# Designing a nanobody against a head-tail attachment protein

The target was a head-tail attachment protein, or possibly one domain of it, and the binder was a 115-residue nanobody.

Target sequence: MANWRDLNRKALGDVHRQFQIPAVYLTHAGGIPVPVRVRLHRKAEQANGYSEFDFGMAGNVATMSDTIIFEAAAVEGSVLSSAHVIFSADEAYNTGASFPERRGYIRVEVSAMTKAELAKLLSVVDTTTPEWSEIFPSV

Starting nanobody: QVQLVESGGALVQPGGSLRLSCAASGFTGIPSVERWYRQAPGKEREWVAGMNVRLGITSYEDSVKGRFTISRDDARNTVYLQMNSLKPEDTAVYYCNVADGRDYWGQGTQVTVSS

Predicted structure:
Amino acid sequence: MANWRDLNRKALGDVHRQFQIPAVYLTHAGGIPVPVRVRLHRKAEQANGYSEFDFGMAGNVATMSDTIIFEAAAVEGSVLSSAHVIFSADEAYNTGASFPERRGYIRVEVSAMTKAELAKLLSVVDTTTPEWSEIFPSV
Amino acid sequence: QVQLVESGGALVQPGGSLRLSCAASGFTGIPSVERWYRQAPGKEREWVAGMNVRLGITSYEDSVKGRFTISRDDARNTVYLQMNSLKPEDTAVYYCNVADGRDYWGQGTQVTVSS
């Protein structure tokens, strides 16, 4: 961990970058893939009652969902529902409801793709273009 | 000057089999995704089968799963669709599609399943 001065600057501007993982955002099978770095919050990881979703939102109603947090600039200010976020050949999510942008980030409810759904998607999508290189790096 | 040339379409009786071929040329590498689509008269073109060559993944539309098999011959850069247990509902023009930075389409080959 960096010293407190470095952490404070990161807390002001880029704390979310340290916890982001690479993925590809794809609105549909024939769409243009967008390389992104996102935070993934699985509902099991939210089990301690803490959730960014609860902070500043509904207060006392919790709908526990998997969520992904996007940098708004990376997705031109919006995330479509029924789009795909692919992390690997074995892990991907479909997008649902998105929340209003806050401080340059968009939080989106997601549902995990089954292995069969993901295999079908990857069997029709060209994954050799540069947008995929961070999550499919070997060849 | 990518070219896709499809062949193997024919008239067959229900329960019969066909093997469609798609010979690909002009690619500067191994294609990423190879797919088969079909279009019946008056209907939209629908996906039938796909192969992500790099990841080794194949998948099929539910109505053809277990009856159709997509495969490739790397030496000839040719994609096949083996179609077994054909039904009248499989009657369509079948199109080969290859994705390599952009989509490329063949001319289509007619498959007719009729008694």

The site was a helical stretch of the target around A119 to V124, the following loop from V125 to T128, and F136 in a later loop segment. Numbering runs sequentially along each chain, without an antibody scheme, so positions above 115 always belong to the target. All structures and changes in binding here came from computation, not experiment. Each variant was made from the working design, the best so far, and compared with it.

## The CDRs along the helix and loop

The first variant combined G50H in CDR2, where glycine grazed target S123, with G101N in CDR3, where the backbone hydrogen-bonded to D126. It was predicted to bind far worse and could not be placed reliably. Either larger side chain may have crowded the interface.

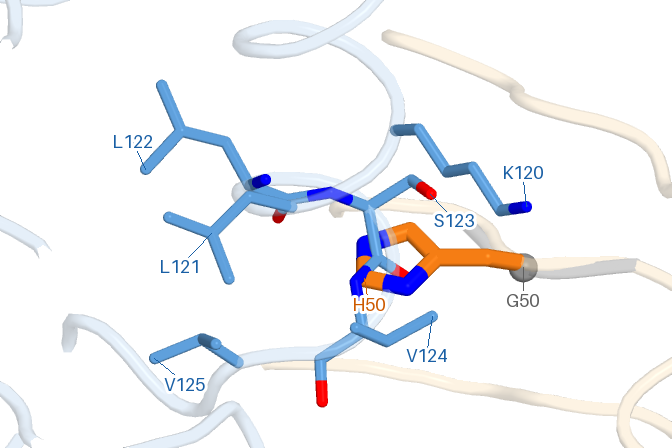
G50H, laid onto the earlier pose near target K120 to V125, with the old side chain gray, the new one orange and target residues blue. Dashes in these pictures mark polar contacts in a single prediction; the text counts only contacts that most of the models share.

R54I replaced a CDR2 arginine that lay against target F136 and hydrogen-bonded to its backbone. Predicted affinity hardly moved, and the mutation was left out. Isoleucine contacted V139 instead, perhaps compensating for the lost bond.

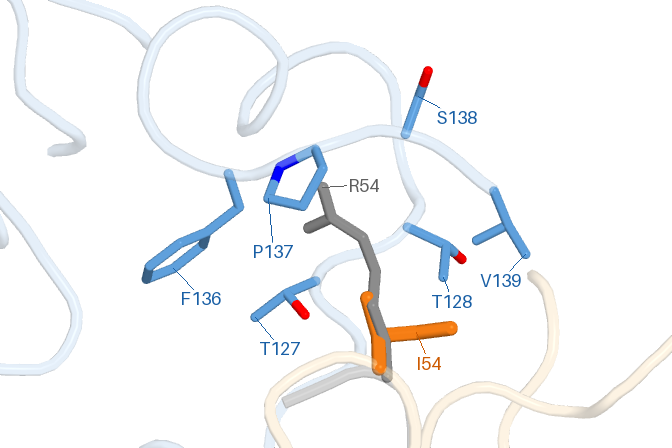
R54I near target F136 and V139.

R35Q and L55M altered a CDR1 arginine that touched target V124 and bonded to its backbone, and a CDR2 leucine resting on L122 and F136. The pair was computed to be unfavorable. With no dependable pose, neither mutation could be singled out.

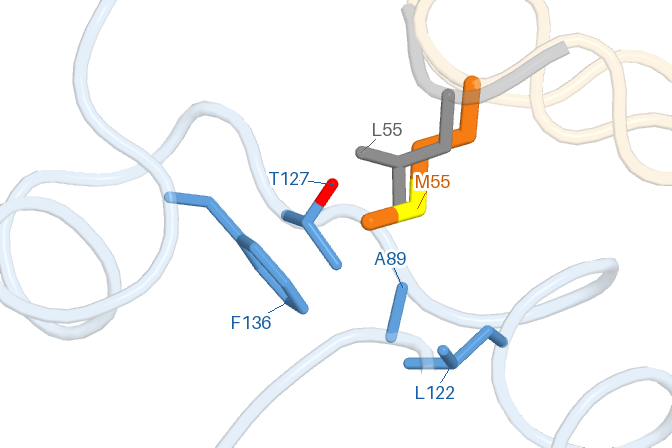
L55M near target L122, T127 and F136.

R54Q changed the arginine beside target F136, while D100H changed a CDR3 aspartate that brushed D126 and T128. This variant was predicted to bind better and became the working design. Q54 kept the backbone bond to F136, hydrogen-bonded to T127 and contacted T128, while H100 remained peripheral. Both the new bond and the removal of a negative charge near D126 could have helped.

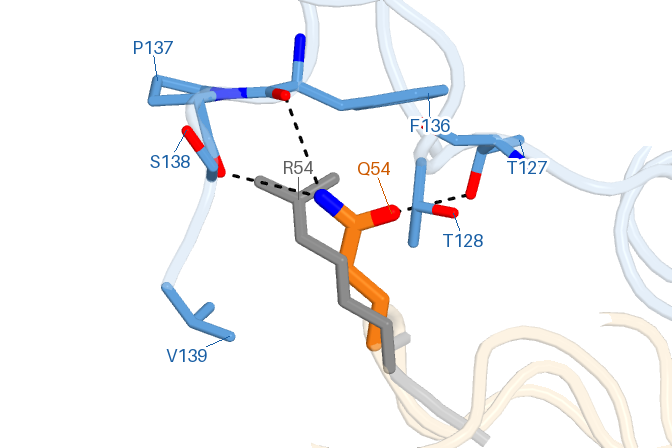
R54Q beside target T127, T128 and F136.

## CDR1 and CDR2 beside the helix

R35S shortened the arginine that hydrogen-bonded to the backbone of target V124. The result was a predicted gain, and the mutation was kept. Serine made no lasting target contact, so accommodating a long, charged side chain beside a valine may have cost more than its bond returned.

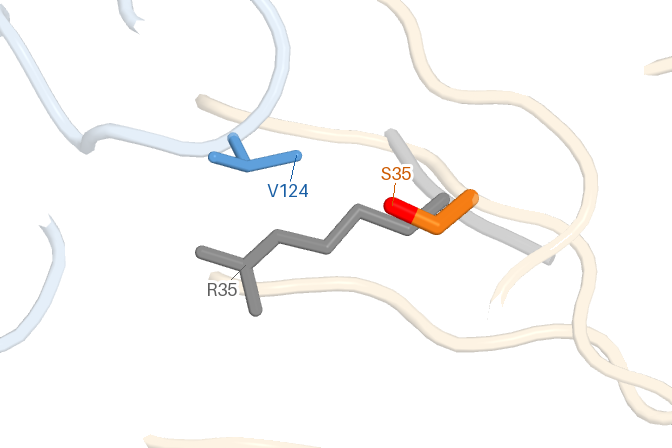
R35S near target V124.

E34Q neutralized a CDR1 glutamate with no consistent target contact. It was computed to be about neutral and was not retained. Glutamine also stayed clear of the target, which probably explained the indifference.

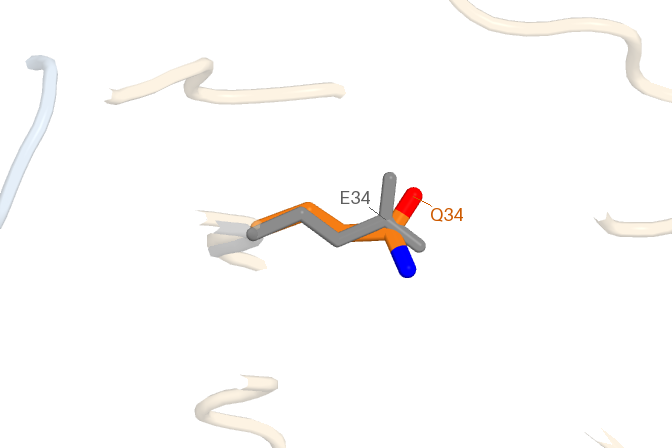
E34Q, with no target residue close enough to draw.

S59D and G101A changed a CDR2 serine lying against target K120 and the glycine now just skimming D126. Predicted affinity decreased. Both new residues kept their predecessors' contacts, which left the loss unexplained. Aspartate formed no evident salt bridge with K120.

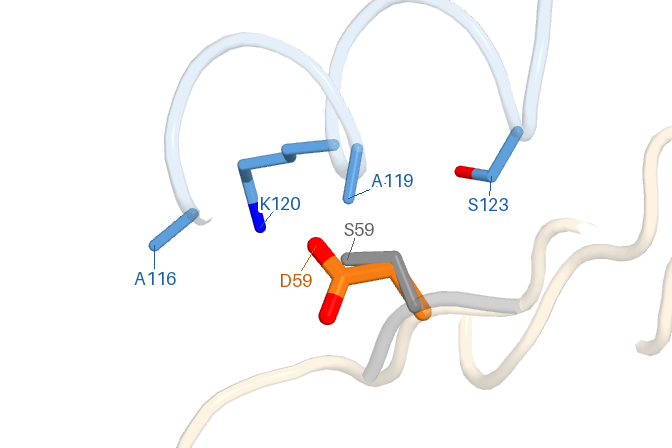
S59D near target A119, K120 and S123.

T58N replaced a CDR2 threonine in slight contact with target A119 and S123. The variant was predicted to bind about as well and was set aside. Asparagine only grazed S123, suggesting that this position contributed little.

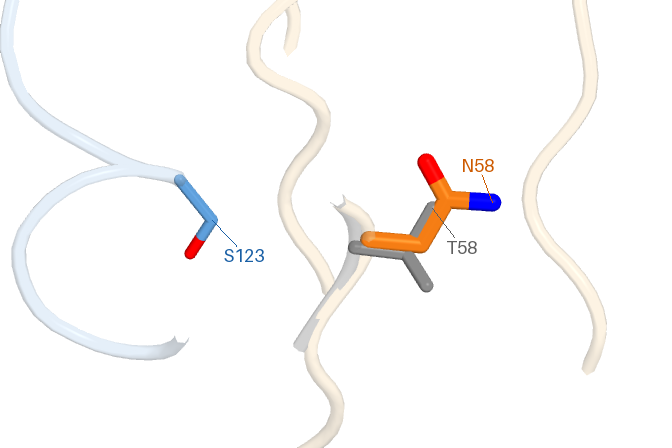
T58N near target S123.

## Contacts with the loop from V125 to T128

V33I enlarged a CDR1 valine nestled against target V124 and V125, and L55G removed the side chain touching L122, T127 and F136. Together they gave a large predicted loss and no reliable pose. Crowding at binder position 33, lost hydrophobic contact at 55, or both could have been responsible.

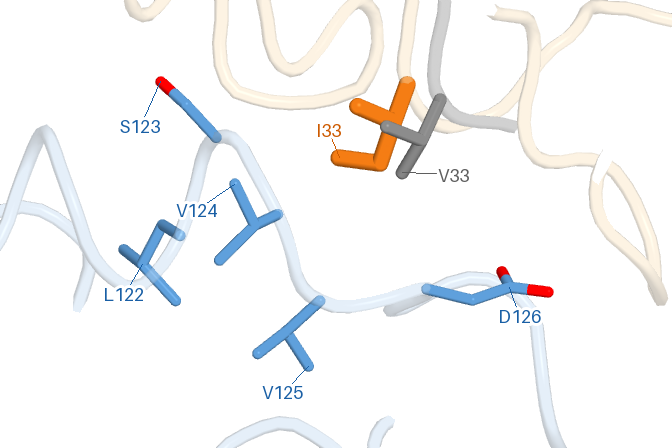
V33I beside target V124, V125 and D126.

S32P replaced a CDR1 serine hydrogen-bonded to target D126 and T128, and came with G101A at the fringe of D126. The pair was expected to enhance affinity and was carried forward. Proline gave up those bonds but lay against D126. Binder H100 gained a hydrogen bond to D126, V33 gained contact with it, and Q54 settled against T127. Both mutations restrict backbone motion, which may have steadied the loops. The result also cast suspicion on S59D for the earlier predicted loss.

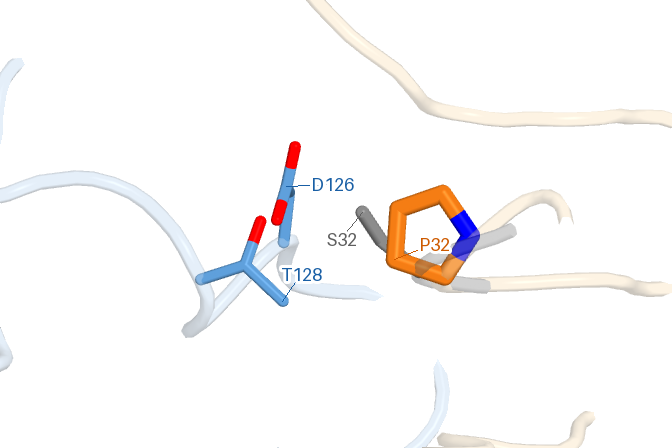
S32P near target D126 and T128.

P32S reversed the proline lying against target D126, while S35P replaced a serine that now brushed S123 and V124. Predicted affinity increased, making this the working design. P35 sat against V124, and S32 only skimmed D126 and T128. Binder S59 shifted from K120 to A119, and N52 lost its bond to the V125 backbone. A compact nonpolar ring plausibly suited V124, though its effect was not separated from the reversion.

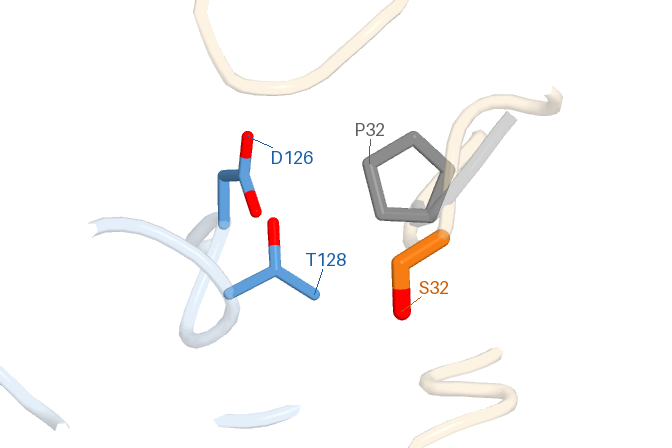
P32S near target D126 and T128.

## CDR2 around L122 and F136

L55V and I57M changed the leucine touching target L122, T127 and F136 and the isoleucine touching A119 and L122. The variant was predicted to bind much worse. V55 lost L122 and contacted target A89, while M57 kept the isoleucine's partners. Q54 gained backbone bonds to T127 and T128, but poorer coverage of L122 may have outweighed them.

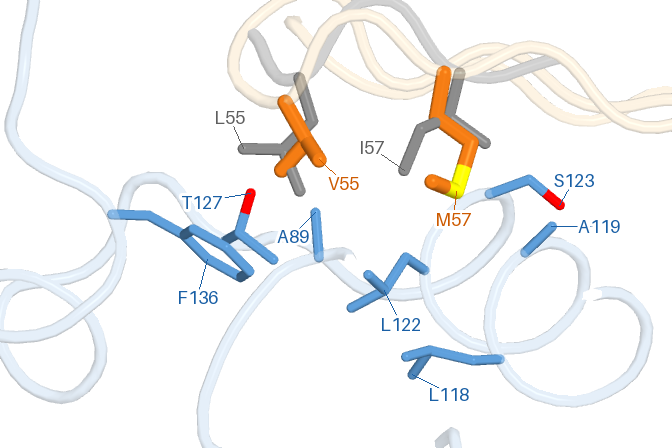
L55V and I57M near target A89, A119, L122 and F136.

G50L added bulk where glycine grazed target S123, and S59G removed the side chain against A119. This was computed to be strongly unfavorable, with no trustworthy pose. Both variants that enlarged G50 fared this way, suggesting little room there, although each carried a second mutation.

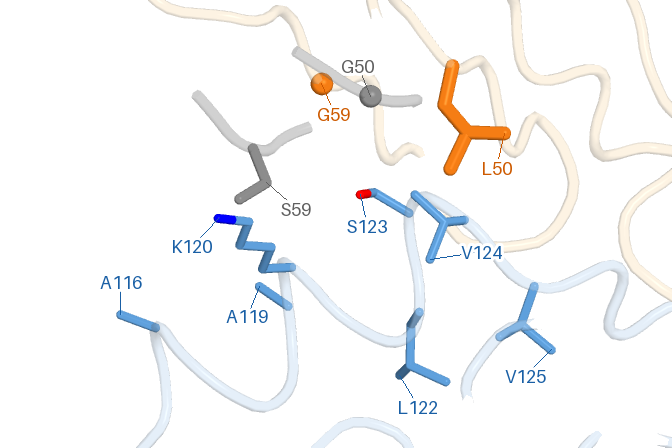
S59G and G50L along target A116 to V125.

I57P replaced the isoleucine resting on target A119 and L122. Predicted affinity fell sharply. Proline still touched both, S59 moved from A119 to K120, and S32 gained bonds to D126 and the T127 backbone. These contacts did not explain the loss, but proline may have strained the CDR2 backbone.

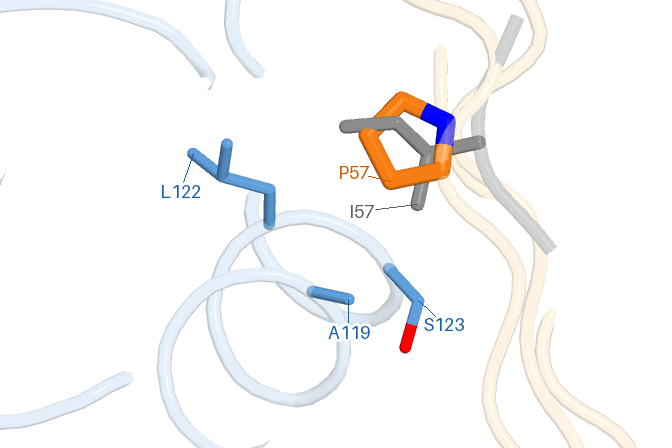
I57P beside target A119, L122 and S123.

L55W enlarged the leucine spanning target L122, T127 and F136. It brought a large predicted loss. Tryptophan retained only F136, so its broad ring probably could not fit where leucine had.

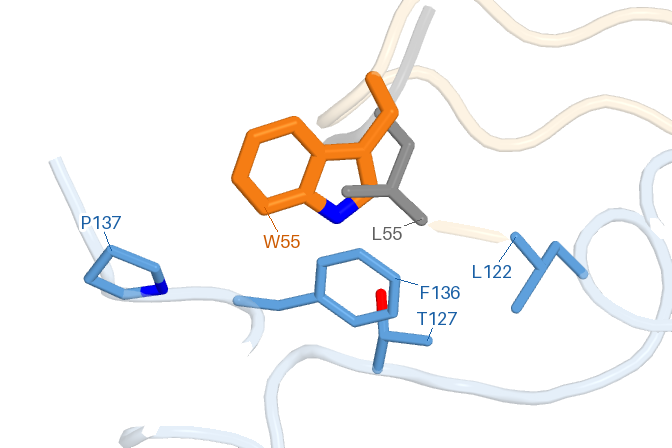
L55W near target L122, T127 and F136.

## CDR1 and CDR3 around V125 and D126

V33I again extended the valine against target V124 and V125, this time with A99E at a CDR3 alanine touching V125. The pair was expected to reduce affinity greatly. I33 added contact with D126 and S32 bonded to it, but E99 made no stable contact and P35 lost V124. Glutamate was probably ill suited to nonpolar V125 and acidic D126, and isoleucine may have disturbed the fit.

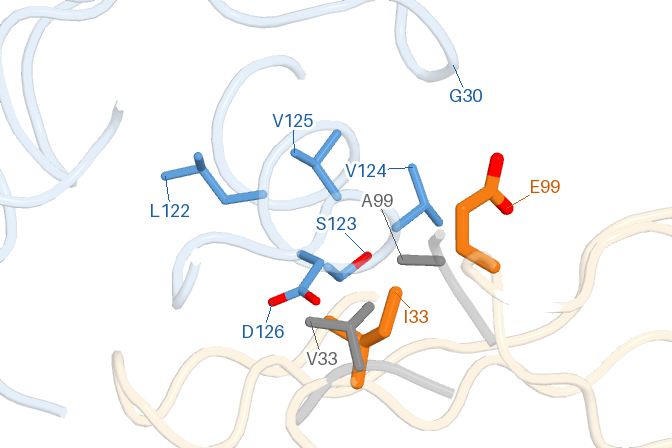
V33I and A99E near target V124, V125 and D126.

S32I replaced the serine lightly touching target D126 and T128. It was computed to be unfavorable. Isoleucine lay against T128 but no longer touched D126, suggesting that a bulky hydrophobic group was poorly matched to this polar edge.

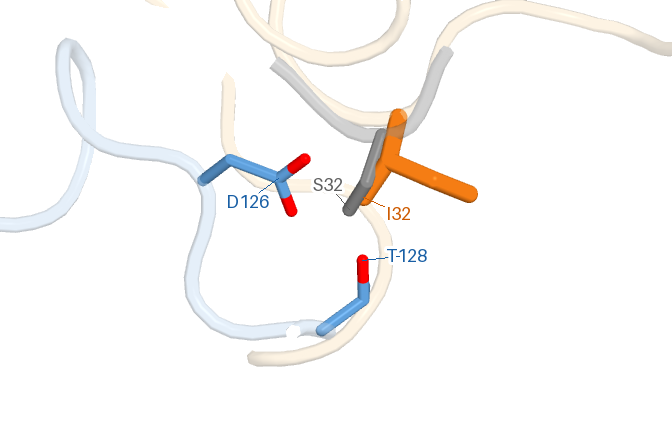
S32I near target D126 and T128.

## What the target wants from a binder

The best design overall came from the P32S and S35P variant and differed from the start by R35P, R54Q, D100H and G101A. It was predicted to bind far better than the starting nanobody, with a confidently modelled interface.

Final nanobody: QVQLVESGGALVQPGGSLRLSCAASGFTGIPSVEPWYRQAPGKEREWVAGMNVQLGITSYEDSVKGRFTISRDDARNTVYLQMNSLKPEDTAVYYCNVAHARDYWGQGTQVTVSS

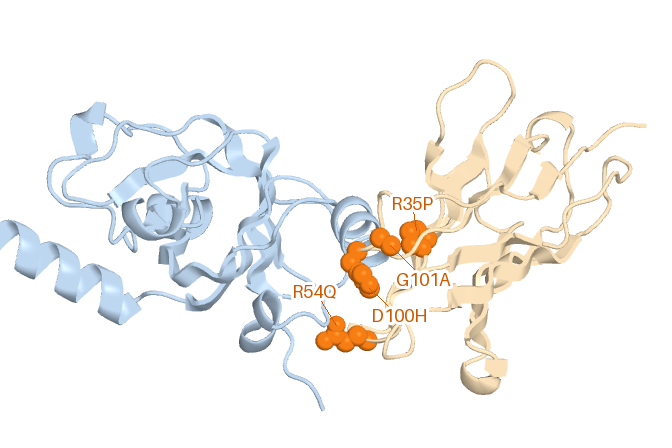
The final complex, with the target pale blue, the binder pale orange and side chains that differ from the start as orange spheres.

The predictions favored closely fitted nonpolar side chains over the target's hydrophobic surface. Binder L55 and I57 shared L122, with L55 reaching F136 and I57 reaching A119. V33, P35 and framework W47 surrounded V124, while V33 and the small A99 covered V125. Around the edge, they favored hydrogen-bonding groups: N52 to the L122 backbone and T127, Q54 to T127, and H100 to D126.

The single mutations argued against tryptophan at binder position 55, proline at 57, isoleucine at 32 and the original arginine at 35. Paired mutations suggested, less firmly, keeping G50, V33, L55 and S59 and avoiding acidic side chains at 59, 99 and 100. Positions 34 and 58 tolerated the conservative changes tried. Overall, the predictions favored preserving the fit around target L122, V124 and V125 over adding hydrogen bonds at its expense.